# Designing an antibody against Mth938-like domain-containing protein

Target sequence: MAVPKIDSYHFGMIVIDGRPYLRDVIIYPDRVEGKWWREEGHSVAPADVWEVLQSPPEVLVIGQGSAGRMEVPDETRQRLRQAGIEVIAEPTARACETYHRLCEKRRVVAALHLTC

Starting antibody Fv, numbered sequentially along each chain: VH: EVQLVESGGGLVQPGGSLRLSCAASGFTFSKYFMHWVRKAPGKGLEWVARIRTVTFITRYADSVKGRFTISADTSKNTAYLQMNSLRAEDTAVYYCSRDDLTTDEDDIYWGQGTLVTVSS VL: DIQMTQSPSSLSASVGDRVTITCRASQDVYHNLAWYQEKPGKAPKLLIYSAILLQSGVPSRFSGSRSGTDFTLTISSLQPEDFATYYCQQIREYPLTFGQGTKVEIK

Co-folded model of the target and the binder:
Amino acid sequence: MAVPKIDSYHFGMIVIDGRPYLRDVIIYPDRVEGKWWREEGHSVAPADVWEVLQSPPEVLVIGQGSAGRMEVPDETRQRLRQAGIEVIAEPTARACETYHRLCEKRRVVAALHLTC
Amino acid sequence: EVQLVESGGGLVQPGGSLRLSCAASGFTFSKYFMHWVRKAPGKGLEWVARIRTVTFITRYADSVKGRFTISADTSKNTAYLQMNSLRAEDTAVYYCSRDDLTTDEDDIYWGQGTLVTVSS
Amino acid sequence: DIQMTQSPSSLSASVGDRVTITCRASQDVYHNLAWYQEKPGKAPKLLIYSAILLQSGVPSRFSGSRSGTDFTLTISSLQPEDFATYYCQQIREYPLTFGQGTKVEIK
């Protein structure tokens, strides 16, 4: 069972296992969800990563948008740390690179904002 | 087979209340957005409310805030719309819909609707 | 709130015609736009999601496109079963607003 492979990322579009996604995504070790929805568009609340908190990976990689403008508030970071999750928050192109380096070696979830 | 069945519509006087139900079958009622959308006579579709069934976070259209409450009971696989202080402009067919958060397509199911008439 | 301005409000066309319906968003919604078909007495049916992607089971004569905040639904060769009212809906942010609708009538 192979983890999802990011083929390419450009502003507003990511191709994963040959399939294009035009909305924000969350990549689990066994599936891609092409409808990652946040209650506030430029901020990640604990509710936006509810499943991650219920089934913690080793690493959560957060793509903060093309310019890195999406915020990961201290409350959310603290909840993730309390669950034993290492958080890496970066602009989305960088987050894709980090996902590639880690995804076959560790249990990684990637939550990626595709626009600004 | 996924099915959504709305009920609870009827005739009510202005200022009255109704509770609509949306009974779901064919899926686990735990990881979805449930929406209410209405269509008034001679008008278009209007999004009314949404509940996220995992966290129970709700959102409302401005036209219904403070008067309508969306809720869900996962043990009964049912979403509800409590409508208070009803007005003539609330007259519409009310649809529930389900948006599956776990797919990479828009997997959206709709009920057939229930009519609410607010008239004196 | 994001306003969706849909045009025309109605049109008449013959079977086989190419029909184009447009929506304009009051601010950028990127690809967070859906197109629905509504027929009398029936629930709305999703045609296009993510502005440009065809929903499974929808005939290939339907297509969607985006240019900035302008969105287009095209029916390449109108069929008798395509008379209906069509709506766009933005799903970028709450409230999830619909356009006013376009009624397509067959001559």

All structures and effects here come from prediction, not measurement, and real binding may differ.

## The heavy-chain loops and their light-chain neighbors

What happens when heavy-chain F29S and D99Y are made together? The pair is predicted to be neutral, so the starting design remains the template, the best design so far and the base for each round. Position 29, in CDR-H1, makes no steady target contact as either residue. In CDR-H3, Asp99 forms a salt bridge with target Lys35, whereas tyrosine lies against target Lys35 and Trp37 and hydrogen-bonds to Arg23. These new contacts may offset the lost charge pair.

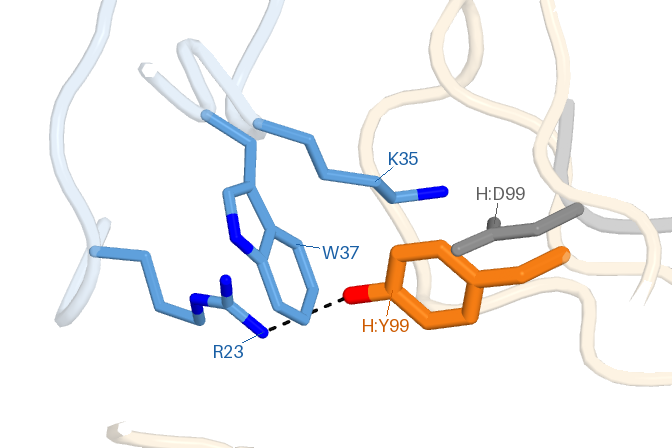
Heavy-chain D99Y beside target Arg23, Lys35 and Trp37, with the old side chain gray, the new one orange and target residues blue. In every panel, a dashed line is a polar contact in that particular model; a bond that most other predictions lack is treated as absent in the text.

How does the design respond to heavy-chain I57M with light-chain S50K? It ranks far worse, and both are dropped. In the template, Ile57 of CDR-H2 rests against target Glu39, and Ser50 of CDR-L2 against target Leu22. The variant cannot be placed reliably on the target, so there are no new contacts to compare. A long, positive lysine might fit poorly near target Leu22 and Arg23, but the methionine could also be responsible.

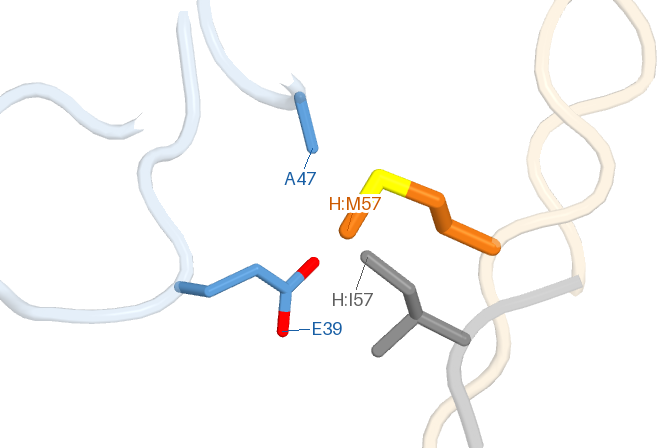
Heavy-chain I57M with target Glu39 and Ala47.

What does heavy-chain T103D do? The ranking hardly moves, and the template stays. Thr103 in CDR-H3 only grazes target Gly34 and Lys35, and aspartate only grazes target Val32. The added negative charge finds no steady partner, which suggests that this side chain contributes little.

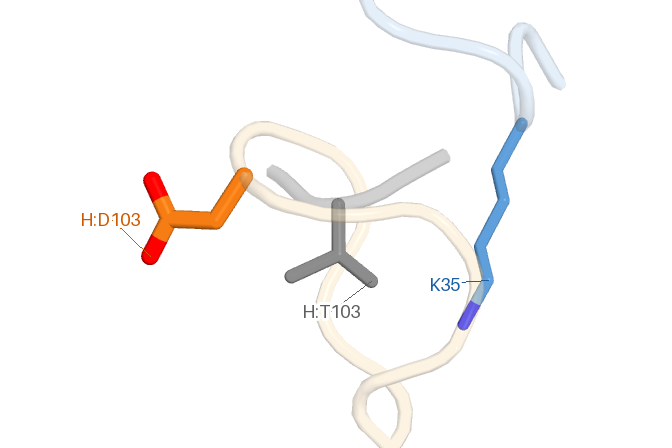
Heavy-chain T103D with target Lys35.

What follows from heavy-chain R50I together with light-chain L96W? The modelled interface deteriorates, and neither is kept. Arg50 in CDR-H2 forms a salt bridge with target Glu39, while isoleucine makes no lasting contact. In CDR-L3, Leu96 has no steady partner, and the larger tryptophan merely brushes target Trp37. Light-chain Tyr94 gains a hydrogen bond to that residue, but heavy-chain Asp104 loses its backbone hydrogen bond to target Arg19. Removing the charge pair is a plausible cost, though the two substitutions cannot be separated.

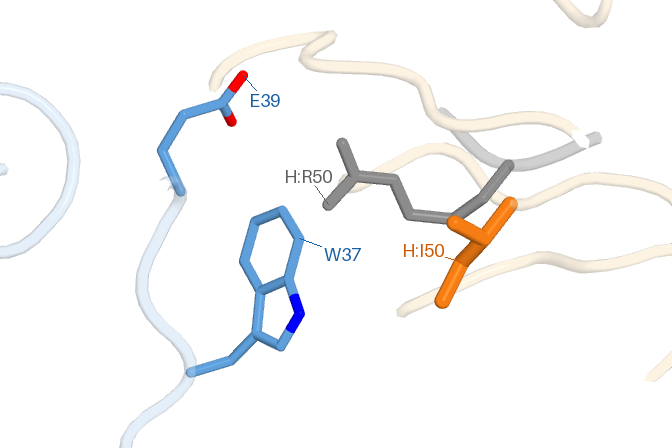
Heavy-chain R50I with target Trp37 and Glu39.

## Around the target's helix and strands

What is the effect of heavy-chain V54G? It is expected to help, and the variant becomes the template. Val54 in CDR-H2 sits against Trp50 on a target helix, which glycine scarcely reaches. Nearby, heavy-chain Arg52 switches its salt bridge from target Asp48 to Glu51, and heavy-chain Lys31 now packs against Glu51 too. Removing the branched valine may let the loop settle differently against the helix. A lost contact can be worthwhile if its neighbors are better placed as a result.

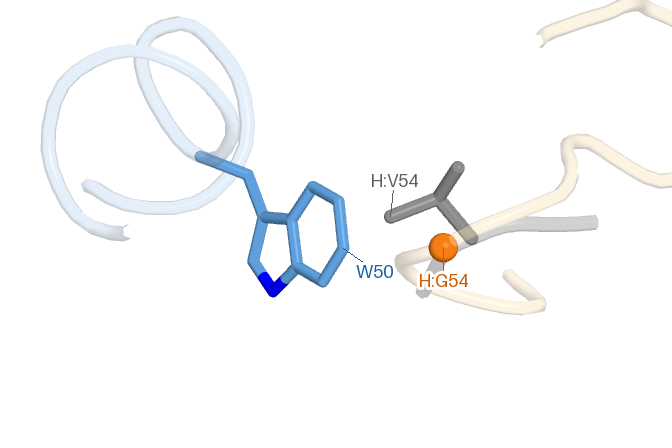
Heavy-chain V54G with target Trp50.

How do heavy-chain D99Q and D104W fare together? They rank worse, leaving the template unchanged. Both remove a negative charge from CDR-H3. Gln99 still lies against target Lys35 but cannot form the aspartate's salt bridge. Trp104 gives up the salt bridge to target Arg19 and packs against Arg19 and Tyr21. Heavy-chain Thr103 also gains a backbone hydrogen bond with target Gly34. The new contacts apparently fail to make up for the lost charge pairing, but this round cannot assign the cost to either position.

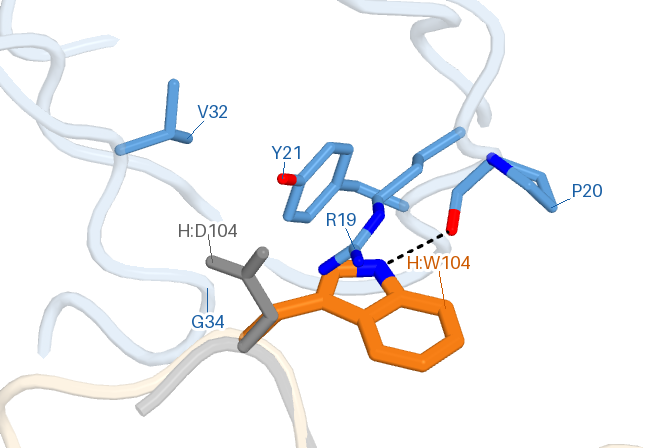
Heavy-chain D104W with target Arg19, Pro20, Tyr21, Val32 and Gly34.

## CDR-L3 and the target's loops

What comes of pairing heavy-chain T53S with light-chain I91Q? The modelled interface improves, and both enter the template. Heavy-chain position 53 has no steady target contact before or after. In CDR-L3, Ile91 leans on target Arg23, whereas glutamine only skims Arg23 and Trp37.

The gains appear elsewhere: heavy-chain Lys31 packs against target Glu33, heavy-chain Leu101 meets target Lys35, and light-chain Arg92 hydrogen-bonds to target Thr115. The benefit may come from a small shift in how the loops sit, and neither substitution can be credited alone.

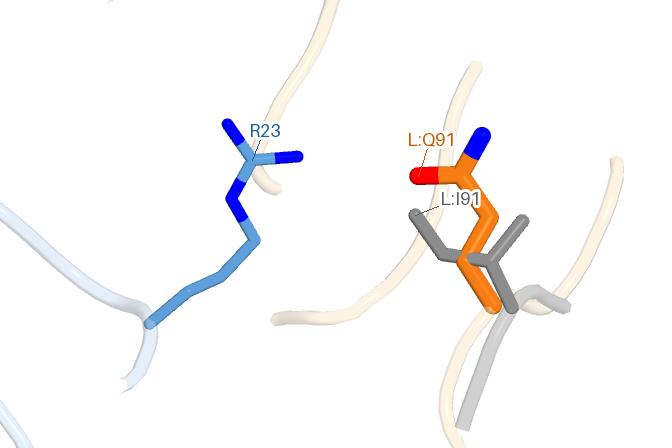
Light-chain I91Q with target Arg23.

What about light-chain R92Q, next door? It is predicted to be neutral and is not adopted. The hydrogen bond from Arg92 to target Thr115 disappears, and glutamine makes only glancing contact with target Trp37. Heavy-chain Arg59 also loses its hydrogen bond to the backbone of target Glu39. Neither bond seems essential.

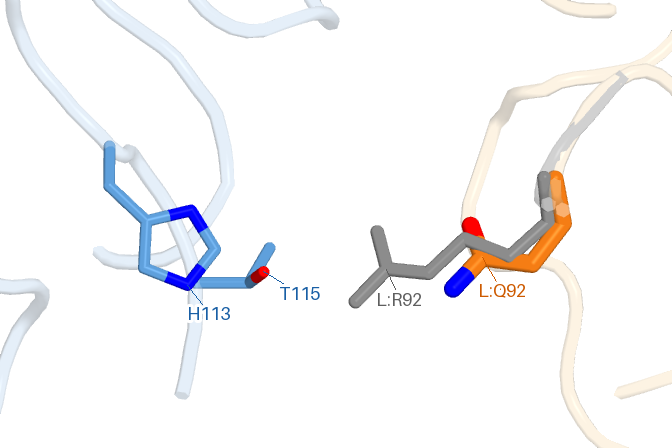
Light-chain R92Q with target His113 and Thr115.

## Across the target's hydrophobic side chains

What do heavy-chain G54M and light-chain L53W bring? The design ranks about the same, so the template keeps glycine and leucine. Methionine restores packing against target Trp50. In CDR-L2, tryptophan retains the leucine's contact with target Leu22 and extends to Pro20. Covering more surface yields no net gain here. Since flexible methionine is tolerated in this pair, the earlier benefit of glycine may reflect the removal of valine's branched shape more than a need for the smallest residue.

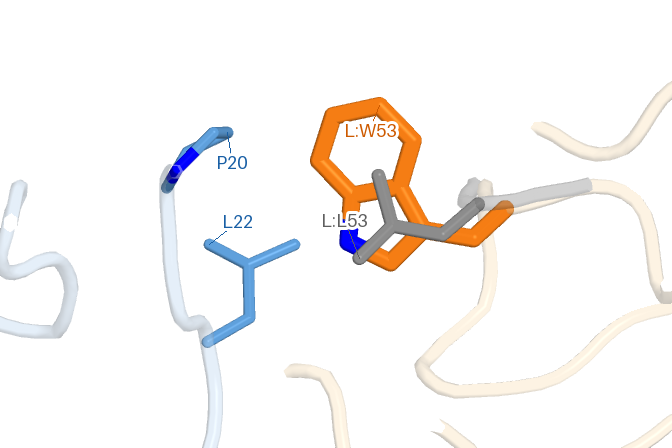
Light-chain L53W with target Pro20 and Leu22.

How does heavy-chain D104W perform alongside light-chain Y94I? The combination is predicted to be beneficial and becomes the template. Asp104 forms a salt bridge with target Arg19 and hydrogen bonds to Arg19 and Tyr21. Tryptophan trades these for packing against both residues and a backbone-to-backbone hydrogen bond with Val32 on a target strand. Its broad ring suits the flat faces of arginine and tyrosine.

In CDR-L3, Ile94 keeps the tyrosine's contact with target Trp37, and heavy-chain Arg50 now packs there too. A few contacts lapse, including that of heavy-chain Leu101 with target Lys35. D104W has now appeared in both a worse and a better design, so its value may depend on its partner substitution or on the changed template.

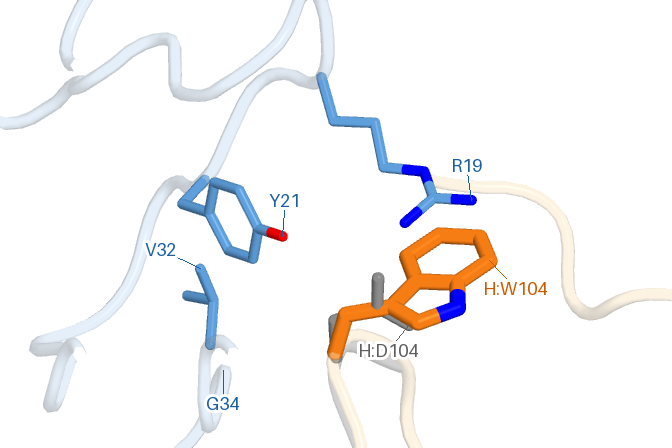
Heavy-chain D104W with target Arg19, Tyr21, Val32 and Gly34.

## CDR-H3 and CDR-L2

What changes with heavy-chain T103S? The ranking is essentially level, and threonine stays. In this template, position 103 makes a backbone-to-backbone hydrogen bond with target Gly34, and serine preserves it. The methyl group that serine lacks appears to matter little.

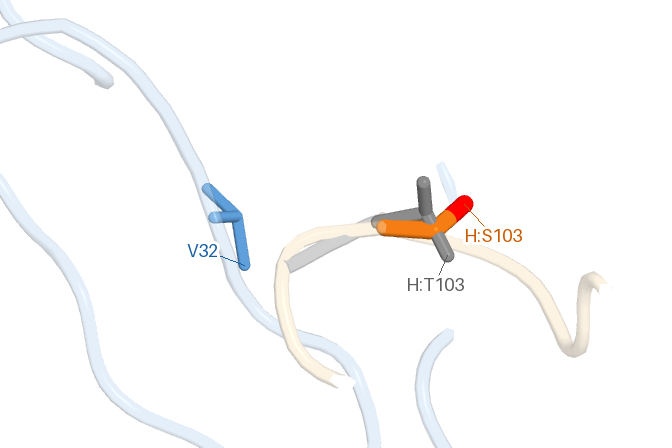
Heavy-chain T103S with target Val32.

What is the result of heavy-chain L101I with light-chain S50Y? The design ranks far worse, and the pair is discarded. In the template, Leu101 of CDR-H3 only brushes target Glu33 and Lys35, while Ser50 nestles against target Leu22 and hydrogen-bonds to Arg23. The model finds no dependable placement for the variant.

Both rounds that enlarge light-chain Ser50 end this way, which suggests a tight site suited to a small polar side chain. Each also carries a heavy-chain substitution, so this remains an inference.

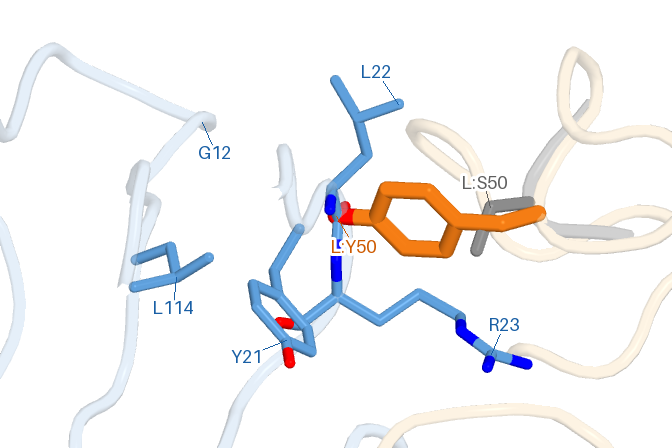
Light-chain S50Y, laid onto the template's pose, with target Gly12, Tyr21, Leu22, Arg23 and Leu114.

What does heavy-chain T103H do to the interface? Its predicted effect is neutral, and the template is retained. Histidine keeps the same backbone hydrogen bond with target Gly34. With aspartate, serine and histidine all tolerated, side-chain identity seems unimportant here.

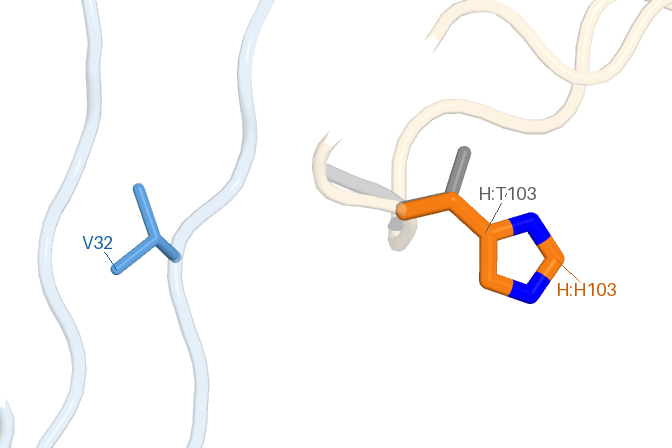
Heavy-chain T103H with target Val32.

How do light-chain Y49G and L53Y work together? They are expected to hurt and are not carried forward. Tyr49, a framework residue, lightly touches target Arg23, and glycine loses that contact. Tyr53 keeps the leucine's packing against target Leu22 and adds a hydrogen bond to the backbone of Pro20.

Farther away, heavy-chain Leu101 and Thr102 and light-chain Arg92 gain contacts. However, heavy-chain Trp104 loses its backbone bond with target Val32, heavy-chain Lys31 its packing against target Glu33, and light-chain Ile94 its contact with target Trp37. Tyr49 may support the surrounding loops, although an effect of Tyr53 cannot be excluded.

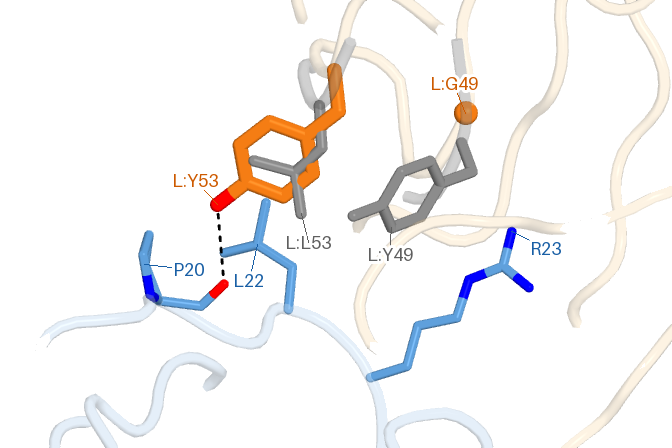
Light-chain L53Y and Y49G with target Pro20, Leu22 and Arg23.

## What this target wants from a binder

The best design carries heavy-chain T53S, V54G and D104W with light-chain I91Q and Y94I. It ranks far better than the start, and its interface is predicted with confidence.

Final sequence: VH: EVQLVESGGGLVQPGGSLRLSCAASGFTFSKYFMHWVRKAPGKGLEWVARIRSGTFITRYADSVKGRFTISADTSKNTAYLQMNSLRAEDTAVYYCSRDDLTTWEDDIYWGQGTLVTVSS VL: DIQMTQSPSSLSASVGDRVTITCRASQDVYHNLAWYQEKPGKAPKLLIYSAILLQSGVPSRFSGSRSGTDFTLTISSLQPEDFATYYCQQQREIPLTFGQGTKVEIK

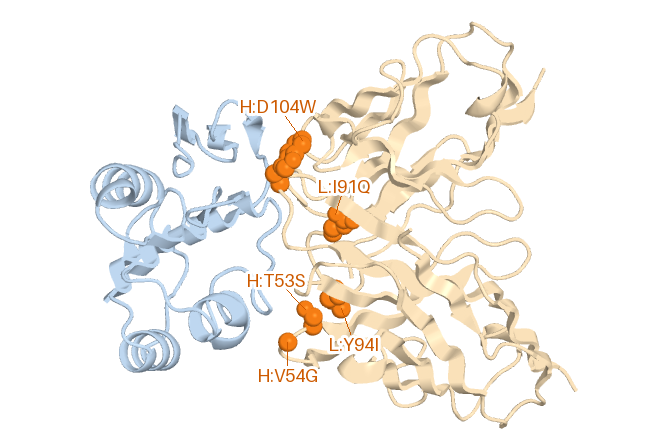
The whole final complex, with the target pale blue, the binder pale orange and side chains that differ from the start as orange spheres.

The predictions favor complementary charges on the heavy chain. Lys31, Arg52 and Arg59 face the target's acidic Glu33, Glu51 and Glu39, while Asp99 and Asp106 pair with target Lys35, and Asp106 also with Arg23. Most of these positions are never varied, so their case rests on modelled contacts.

They also favor packing around the target's exposed hydrophobic residues. Target Trp37 is covered by heavy-chain Phe33 and Arg50 and light-chain Ile94, and target Leu22 by light-chain His31, Ser50, Ile52 and Leu53. Light-chain Tyr30 lies against target Phe11 and Thr115. Heavy-chain Trp104 offers a broad ring to target Arg19 and Tyr21, in a design that also has heavy-chain Asp99 and light-chain Ile94. Glycine is preferred to valine at heavy-chain 54, and heavy-chain 103 accepts varied side chains because it binds through its backbone in the model.

The predictions argue most strongly against designs with a large residue at light-chain 50. They also caution against removing heavy-chain Arg50 or light-chain Tyr49, or making D99Q and D104W together in the heavy chain. Each of these warnings comes from paired substitutions, so none pins the cost on a single residue.